Target, a DNA (cytosine-5-)-methyltransferase from Acidithiobacillus ferrivorans, possibly one domain of it: MPVPIIDLFAGPGGLGEGFASLKDHKLQPFFEIGLSIEKDAVAHRTLTLRAVFRRLHGTNDVKHYYRYIRGEIDEASFRGVPAVASAFEHATTEARCLELGKSDEASIDREIRAALKGQETWVLIGGPPCQAYSLAGR

Starting antibody Fv: VH: QVQLVQSGAEVKKPGSSVKVSCKASGYTDTDYFINWVRQAPGQGLEWMGRVNLKYGTADYAEKFKKRVTITADKSTSTAYMELSSLRSEDTAVYYCARFGYGGGVEYYWGQGTLVTVSS VL: EIVLTQSPDFQSVTPKEKVTITCSANSALDYMYWYQQKPDQSPKLWVHGTSKLASGVPSRFSGSGSGTDFTLTINSLEAEDAATYYCHHLYTFPYTFGGGTKVEIK

Folding the sequences together gives this model.
């Protein structure tokens, strides 16, 4: 139902997060981040943490995320929570650390197609300045 | 007590396929990933892909993606790895494993399945 | 893909001596994981989160490092420590391993 987002120059994930926060009239997401790609390891860590937060949000386990960012627990304790560990495992599918243009283009194309899950309408975004596109097609 | 128990050793001819099973037991949570890793004789460890036992969604190493299919059967808590178009260099021990669950403190590996591809 | 380069490939070490194994990544990582594997056995998690010992691992083992450079150290080698050690990451796909370091008792 949500429109998939592909974010090819994701940075720490700010633009993708903005799209993922938009809701329809039933308070359901308009968009869902399918794939985010970033070459910088520091930015990729933030991108991953955002994906983890989105998976925890709306559950009781989000309290562990807030304790972590407030410095009340360390990262090892945070990742040791079963729901958080699961969120990190899932986040690896969505948030990738690689450099576009230096990676195998055919491999990237296959990953994008997998993230779209056969949907014909999707949005491509990337880096500042960003152009968001709605592409009818494959 | 989490356990991963794999199917038995197999001898295969080049060009055929092999399907290795990995039955998971002792879990209280259904949302977990089973990874597949292989090790050729005297060689290192090579990650092939993973599958979520609850959702059946898989992620693949690009090297194997065209020849490997990784699936799950939630009702039996069993993951499967099928490798097609076998070659002699596919001779290896194939492991299933859980990584990172519980923040990386508890890893579980199957006993390994030797697949021999005789040319 | 993240390539992990272990060094050395092989060490033959006198008991009670220090063993140092390095693992170098071609790009920065968050954490390093280390496995011990003995012949005909499955790998066993030895160190996780770069520096945290797995349950039952003797305190003579330690892990350290950050960014691209990580180390596994055995400060006084015991006979039971003879094994092959692998570094491993879970940072992004593929989840690659180092090539391994075989440690033997001299």
């Amino acid at each position: 139902m949500p429109v998939p987002i592909i974010d090819l120059f994701a940075g720490p994930g700010g633009l993708g997060e903005g799209f993922a926060s938009l809701k329809d009239h039933k308070l359901q997401p308009f968009f869902e981040i399918g794939l985010s790609i970033e070459k910088d390891a520091v930015a990729h860590r933030t991108l991953t943490l955002r994906a983890v937060f989105r998976r925890l949000h709306g559950t009781n386990d989000v309290k562990h995320y807030y304790r972590y960012i407030r410095g009340e627990i360390d990262e090892a304790s945070f990742r040791g929570v079963p729901a958080v560990a699961s969120a990190f495992e899932h986040a690896t599918t969505e948030a990738r650390c690689l450099e576009l243009g230096k990676s195998d283009e055919a491999s990237i194309d296959r990953e994008i197609r997998a993230a779209l899950k056969g949907q014909e309408t999707w949005v491509l975004i990337g880096g500042p300045p960003c152009q968001a596109y709605s592409l009818a097609g494959r | 007590q989490v356990q991963l128990v794999q199917s038995g050793a197999e001898v295969k001819k080049p060009g055929s396929s092999v399907k290795v099973s990995c039955k998971a037991s002792g879990y209280t949570d259904t949302d977990y990933f089973i990874n597949w890793v292989r090790q050729a004789p005297g060689q290192g460890l090579e990650w092939m892909g993973r599958v979520n036992l609850k959702y059946g969604t898989a992620d693949y190493a690009e090297k194997f993606k065209k020849r490997v299919t990784i699936t799950a059967d939630k009702s039996t808590s069993t993951a499967y790895m099928e490798l097609s178009s076998l070659r002699s260099e596919d001779t290896a021990v194939y492991y299933c494993a859980r990584f990172g669950y519980g923040g990386g403190v508890e890893y579980y590996w199957g006993q390994g399945t030797l697949v021999t591809v005789s040319s | 893909e993240i390539v992990l380069t272990q060094s050395p490939d092989f060490q033959s070490v006198t008991p009670k001596e220090k063993v140092t194994i390095t693992c170098s990544a071609n790009s920065a990582l968050d954490y390093m994981y280390w496995y011990q594997q003995k012949p005909d056995q499955s790998p066993k998690l030895w160190v996780h989160g770069t520096s945290k010992l797995a349950s039952g691992v003797p305190s003579r083992f330690s892990g350290s490092g950050s960014g691209t450079d990580f180390t596994l150290t055995i400060n006084s080698l015991e006979a039971e420590d003879a094994a092959t050690y692998y570094c491993h990451h879970l940072y992004t796909f593929p989840y690659t391993f180092g090539g391994g370091t075989k440690v033997e008792i001299k």

The site was mostly helical, spanning target Ala41 to Arg55 and Glu75 to Thr93, the strand Ala95 to Cys97, and an edge near Arg110. Binder residues are marked heavy or light and numbered sequentially along each chain. All structures and outcomes were computed; none was measured. Each step made replacements in the template, the best design so far.

## Step 1

When heavy Tyr55Phe, heavy Phe99Met and light Phe93Trp were introduced, predicted binding weakened greatly. Heavy Tyr55 had rested against target His90, and light Phe93 against target Thr92, Thr93 and Arg96. Tryptophan may have crowded that patch, but no reliable complex emerged to show it.

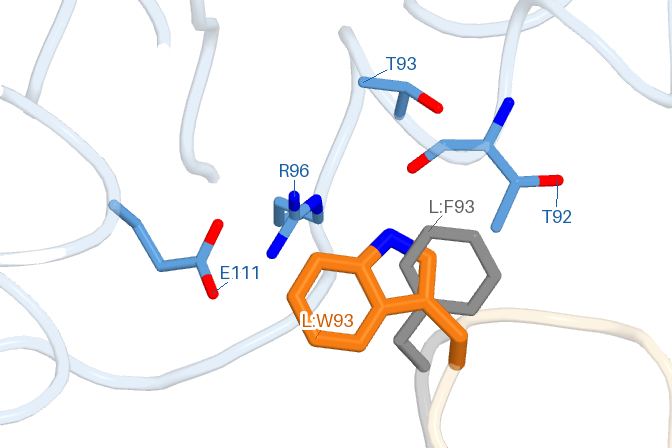
Light Phe93Trp overlaid on the template's pose, old side chain gray and new orange, with target Thr92, Thr93 and Arg96 blue. Only one of the repeated predictions is pictured each time, with dashes for its possible hydrogen bonds; only those that persist from model to model count as bonds in the text.

## Step 2

In the heavy Asp31Thr, heavy Asp59His and light Lys52Met variant, modelled recognition was far poorer than in the template. Heavy Asp31 had formed a salt bridge with target Arg55, and heavy Asp59 a hydrogen bond with target Thr93. Placement became uncertain, perhaps partly because neutral threonine cannot pair charges.

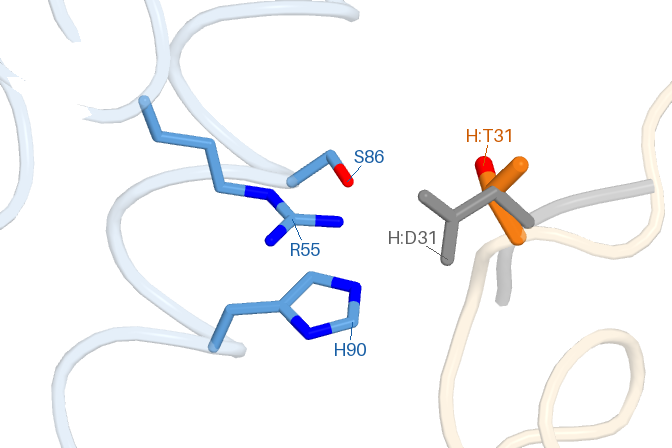
Heavy Asp31Thr overlaid near target Arg55 and His90.

## Step 3

The predicted binding change for heavy Phe33Asn, heavy Gly100Thr and light Ala28Leu was a decrease. Heavy position 33 traded ring packing against target Glu89 and His90 for hydrogen bonds to Glu89. Neither these nor the leucine's closer contact with target Ala41 apparently compensated.

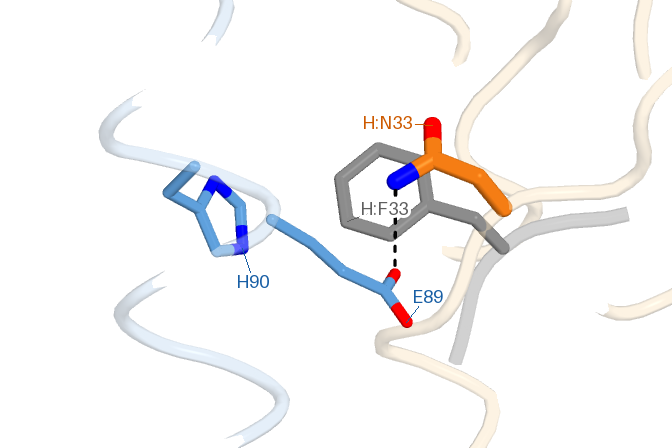
Heavy Phe33Asn beside target Glu89 and His90.

## Step 4

Our calculations indicated that heavy Thr30Asp, heavy Tyr101Phe and light Tyr31Trp favored complex formation, and all three entered the template. Heavy Tyr101 had only grazed target Ala85 and Glu89; phenylalanine settled against both and against Phe88. Light Trp31 gave up the tyrosine's hydrogen bond to target Glu75 but covered Ala76 as well as Glu75 and Arg79. Heavy position 30 made no lasting contact either way. Broader nonpolar packing plausibly helped, though no replacement was isolated.

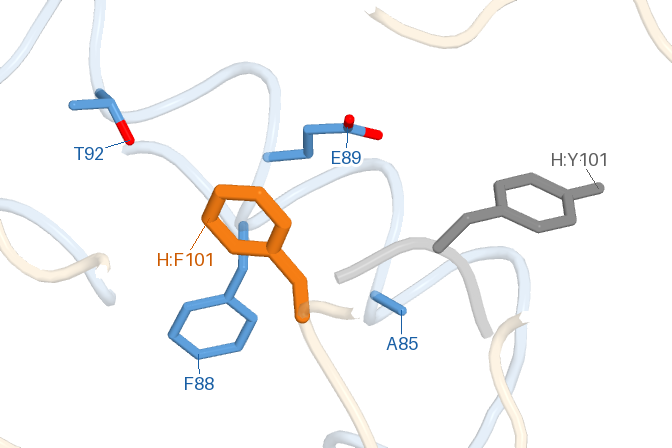
Heavy Tyr101Phe near target Ala85, Phe88 and Glu89, with the old binder overlaid on the new pose.

## Step 5

With heavy Phe33Ile, light Tyr91Leu and light Thr92Arg present, the binder's predicted hold loosened sharply. It could not be placed reliably. The rings that had met target His90 and His44 were gone, and arginine may have been too long where light Thr92 had bonded to the backbone of target Cys97.

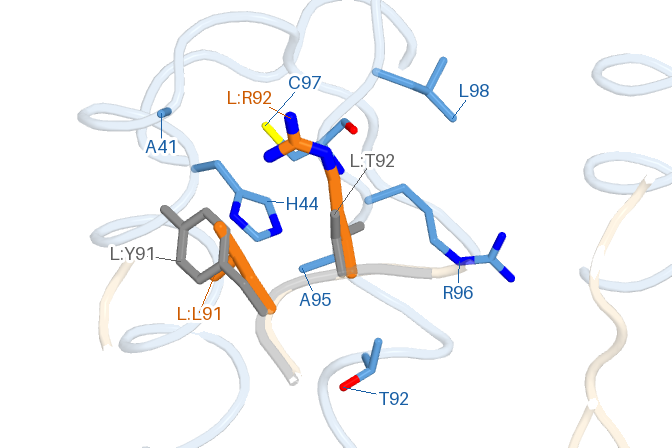
Light Tyr91Leu and Thr92Arg overlaid near target His44 and Cys97.

## Step 6

Introducing heavy Arg50Ser, light Phe93Glu and light Tyr95Lys greatly weakened computed binding. All three original residues had engaged target Thr92 or Thr93. No dependable pose remained, possibly because charged side chains are costly to bury where aromatic rings had sat.

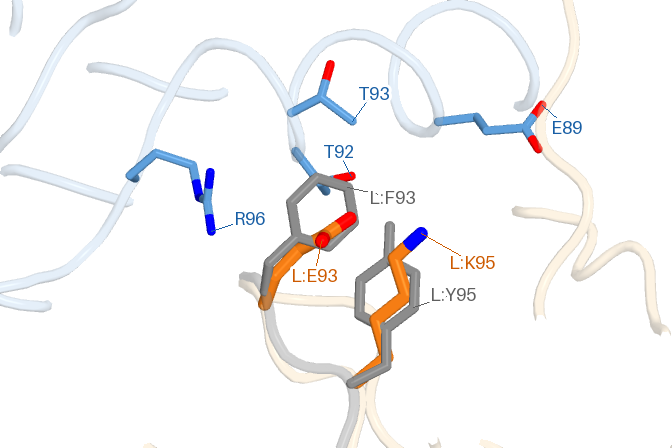
Light Phe93Glu and Tyr95Lys with target Thr92, Thr93 and Arg96.

## Step 7

In the heavy Phe33Asn, light Tyr91His and light Thr92Trp variant, predicted recognition fell far below the template's. Its geometry was unresolved. It lacked the heavy-chain ring against target Glu89 and His90, and tryptophan may have overfilled the threonine's space beside target Cys97.

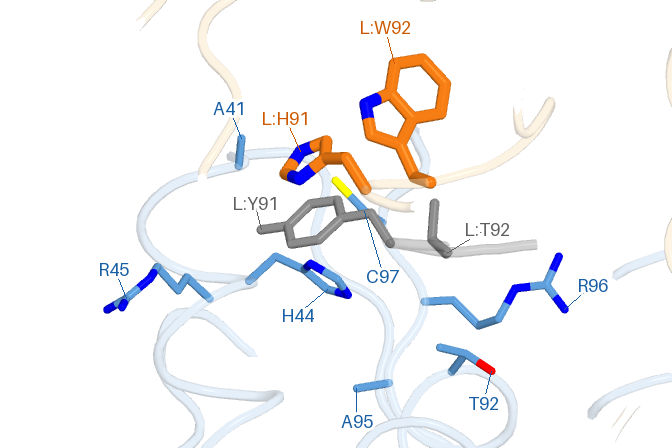
Light Thr92Trp and Tyr91His with target His44 and Cys97.

## Step 8

For heavy Arg50His, heavy Phe101Tyr and light Tyr91Phe, the computed binding change was negligible, and the template stayed. Heavy His50 lost the arginine's hydrogen bonds, while heavy Tyr101 lay against target Arg79 and Glu89. Light Phe91 lost the tyrosine's hydrogen bonds but packed against target Ala41, His44 and Cys97. New contacts from heavy Asp31 and Phe33 may have helped offset the losses.

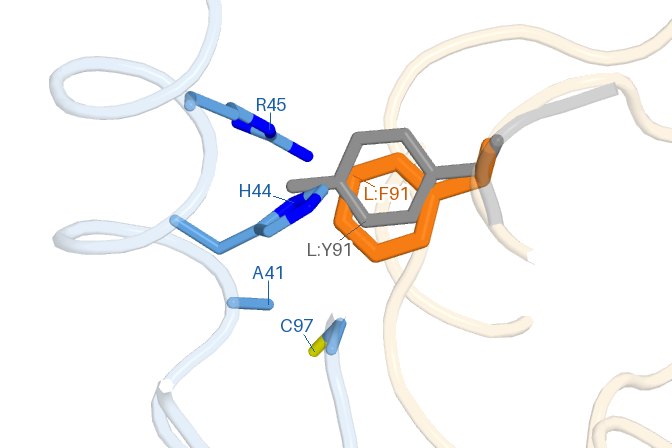
Light Tyr91Phe among target Ala41, His44 and Cys97.

## Step 9

Calculations indicated that heavy Asn52His, heavy Phe101Leu and light Phe93Trp strongly disfavored the complex. Leucine may have covered target Ala85, Phe88 and Glu89 less well than a flat ring, but no trustworthy structure showed this. Light Phe93Trp, shared with step 1, was also suspect.

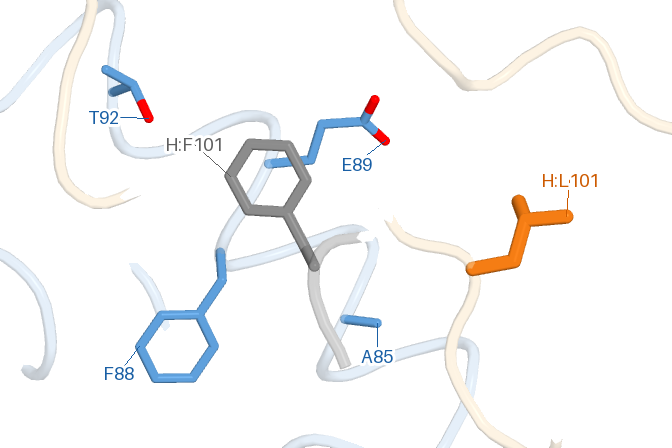
Heavy Phe101Leu overlaid near target Ala85, Phe88 and Glu89.

## Step 10

With heavy Arg50Gln, heavy Phe101Leu and light Tyr91Thr in place, the modelled hold loosened greatly. The binder found no clear position. Losing the rings against target Phe88 and His44 could explain the contrast with step 8, which changed the same positions but kept both aromatic.

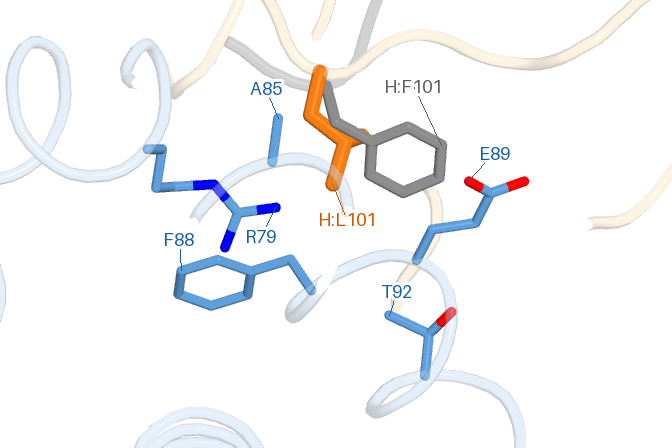
Heavy Phe101Leu with target Arg79, Phe88 and Glu89.

## Step 11

When heavy Arg50Tyr, heavy Asp59Ser and light Phe93Ile went in, predicted binding weakened severely. The original residues had converged on target Thr93, two through hydrogen bonds and one through packing. Disrupting that cluster may explain why no convincing pose remained.

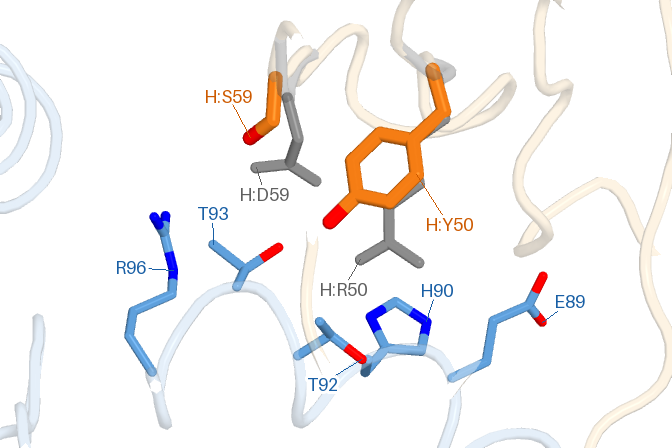
Heavy Arg50Tyr and Asp59Ser overlaid near target Glu89 and Thr93.

## Step 12

In the heavy Asp31Ser, heavy Gly103Asn and light Thr92Asn variant, computed recognition was much poorer than the template's. Placement was doubtful. Serine removed the charge facing target Arg55, and asparagine may have lacked room where heavy Gly103 had skimmed target Arg79 and Gly80.

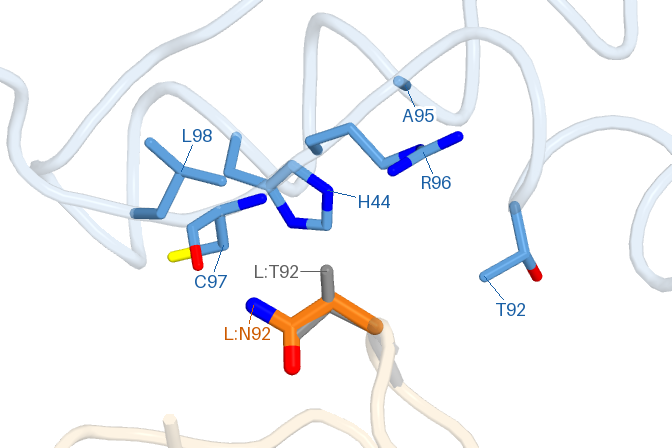
Light Thr92Asn overlaid near target Arg96 and Cys97.

## Step 13

The predicted binding change for heavy Asn52Gln, heavy Phe101Lys and light Asp30Trp was a large decrease. The binder shifted: light position 30 exchanged its salt bridge with target Arg79 for packing against Arg45, Thr48 and Phe88. Heavy Lys101 found no stable partner, and heavy Asp59 left target Thr93. These losses apparently outweighed the new packing.

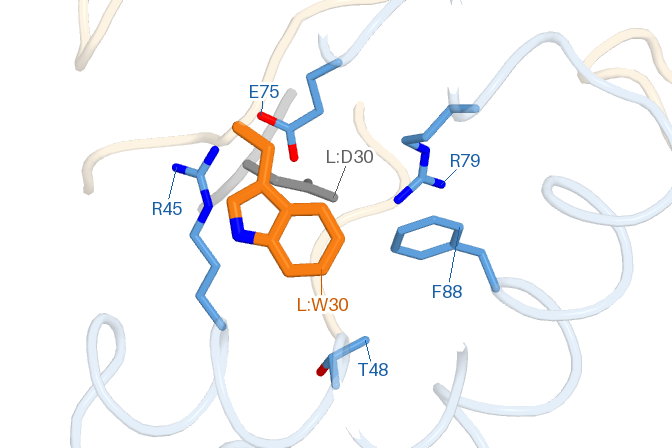
Light Asp30Trp with target Arg45, Thr48, Arg79 and Phe88.

## Step 14

Our calculations had heavy Asp31Gln, heavy Phe33Tyr and light Ala28Met strongly disfavoring association. No credible arrangement emerged. Glutamine lacked the charge to pair with target Arg55, and the added hydroxyl may have fitted poorly beside target Glu89 and His90.

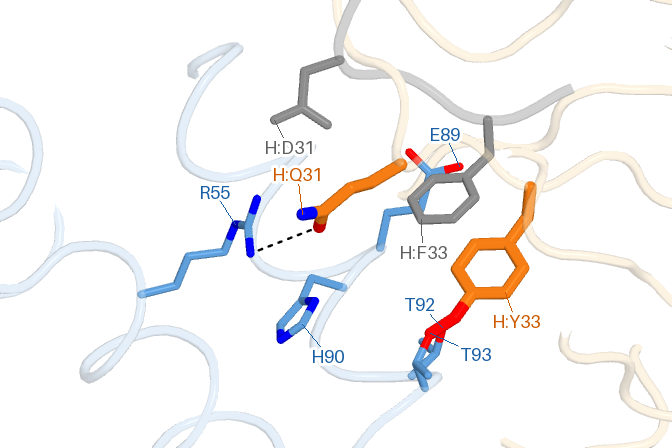
Heavy Phe33Tyr and Asp31Gln with target Arg55, Glu89 and His90.

## Step 15

Given heavy Gly102Gln, light Tyr91Trp and light Phe93Ser, the expected hold was far looser. Serine removed the ring covering target Thr92, Thr93 and Arg96, while the other replacements added bulk at the interface. Without a reliable pose, lost packing and crowding both remained possible causes.

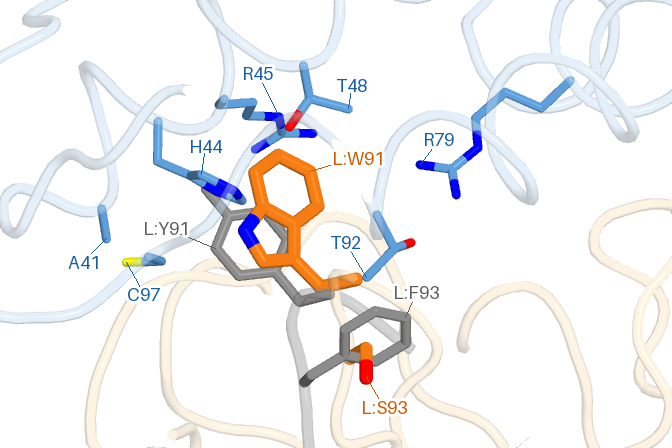
Light Tyr91Trp and Phe93Ser overlaid near target His44, Thr92 and Cys97.

## Step 16

When light Ala28Met, Tyr91Phe and Tyr95Phe were introduced, predicted binding improved, and all three joined the template. Light Phe91 gave up hydrogen bonds to target Ala41, His44 and Arg45 and nestled against Ala41, His44 and Cys97. Light Phe95 still packed against target Thr92, which lost the tyrosine's hydrogen bond but gained one from heavy Arg50, plus packing from heavy Phe101. Light Met28, like alanine, only brushed target Ala41. The rings seemed to matter more than their hydroxyls, though the gain belonged to the whole set.

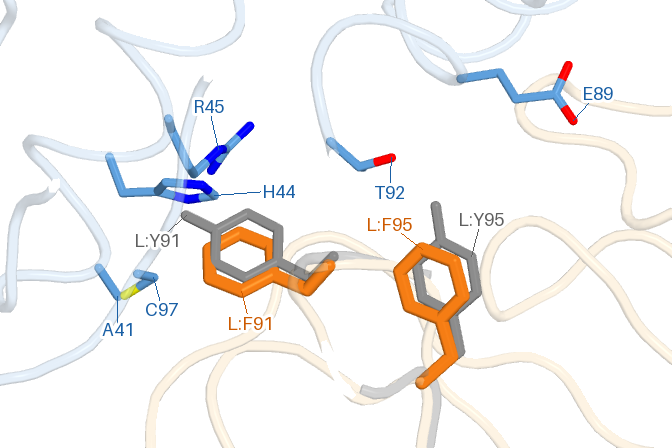
Light Tyr91Phe and Tyr95Phe with target Ala41, His44, Thr92 and Cys97.

## Step 17

In the heavy Arg50Glu, Phe101Asp and Gly103Ser variant, predicted recognition was far poorer than in the template. Heavy Arg50 and Phe101 had both contacted target Glu89 and Thr92. Two new acids near that glutamate could have repelled it, though the pose was too uncertain to tell.

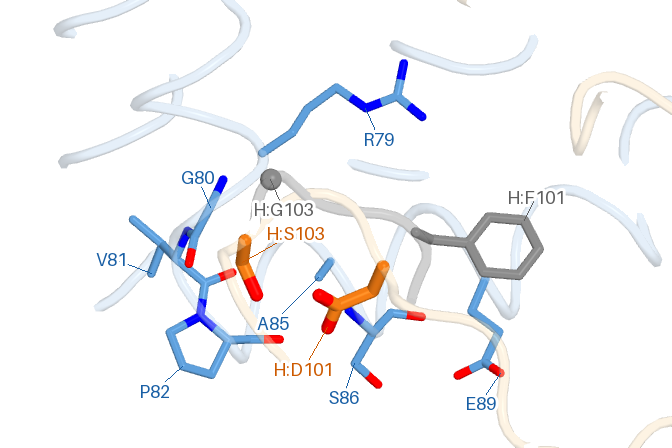
Heavy Phe101Asp and Gly103Ser overlaid near target Arg79, Ala85 and Glu89.

## Final design

The best design came from step 16: VH: QVQLVQSGAEVKKPGSSVKVSCKASGYTDDDYFINWVRQAPGQGLEWMGRVNLKYGTADYAEKFKKRVTITADKSTSTAYMELSSLRSEDTAVYYCARFGFGGGVEYYWGQGTLVTVSS VL: EIVLTQSPDFQSVTPKEKVTITCSANSMLDWMYWYQQKPDQSPKLWVHGTSKLASGVPSRFSGSGSGTDFTLTINSLEAEDAATYYCHHLFTFPFTFGGGTKVEIK

It carried heavy Thr30Asp and Tyr101Phe with light Ala28Met, Tyr31Trp, Tyr91Phe and Tyr95Phe. Its predicted binding was far better than the starting design's, with moderate confidence in the interface.

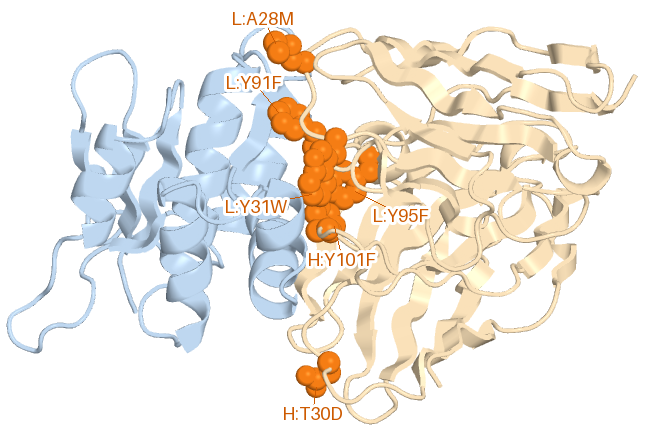
The final complex, target pale blue and binder pale orange, with side chains changed from the start as orange spheres.

## What the predictions favored

The predictions favored an aromatic core: phenylalanines at heavy 33 and 101 along target Phe88 to His90, at light 93 and 95 around target Thr92, and at light 91 by target His44 and Cys97, with light Trp31 over target Glu75 to Arg79.

Polar partners surrounded it. Heavy Asp31 and light Asp30 supplied acids for target Arg55 and Arg79, heavy Glu62 (never varied) paired with target Arg110, and compact light Thr92 bonded to the backbone of target Cys97. Heavy Arg50 and Asp59 hydrogen-bonded to target Thr93, although heavy His50 was tolerated in one combination.

The predictions argued against trading core rings for aliphatic, small or charged residues, removing the paired aspartates, putting acids near target Glu89, or enlarging light 91 to 93. Because replacements always came in threes, each single-position preference remained an inference.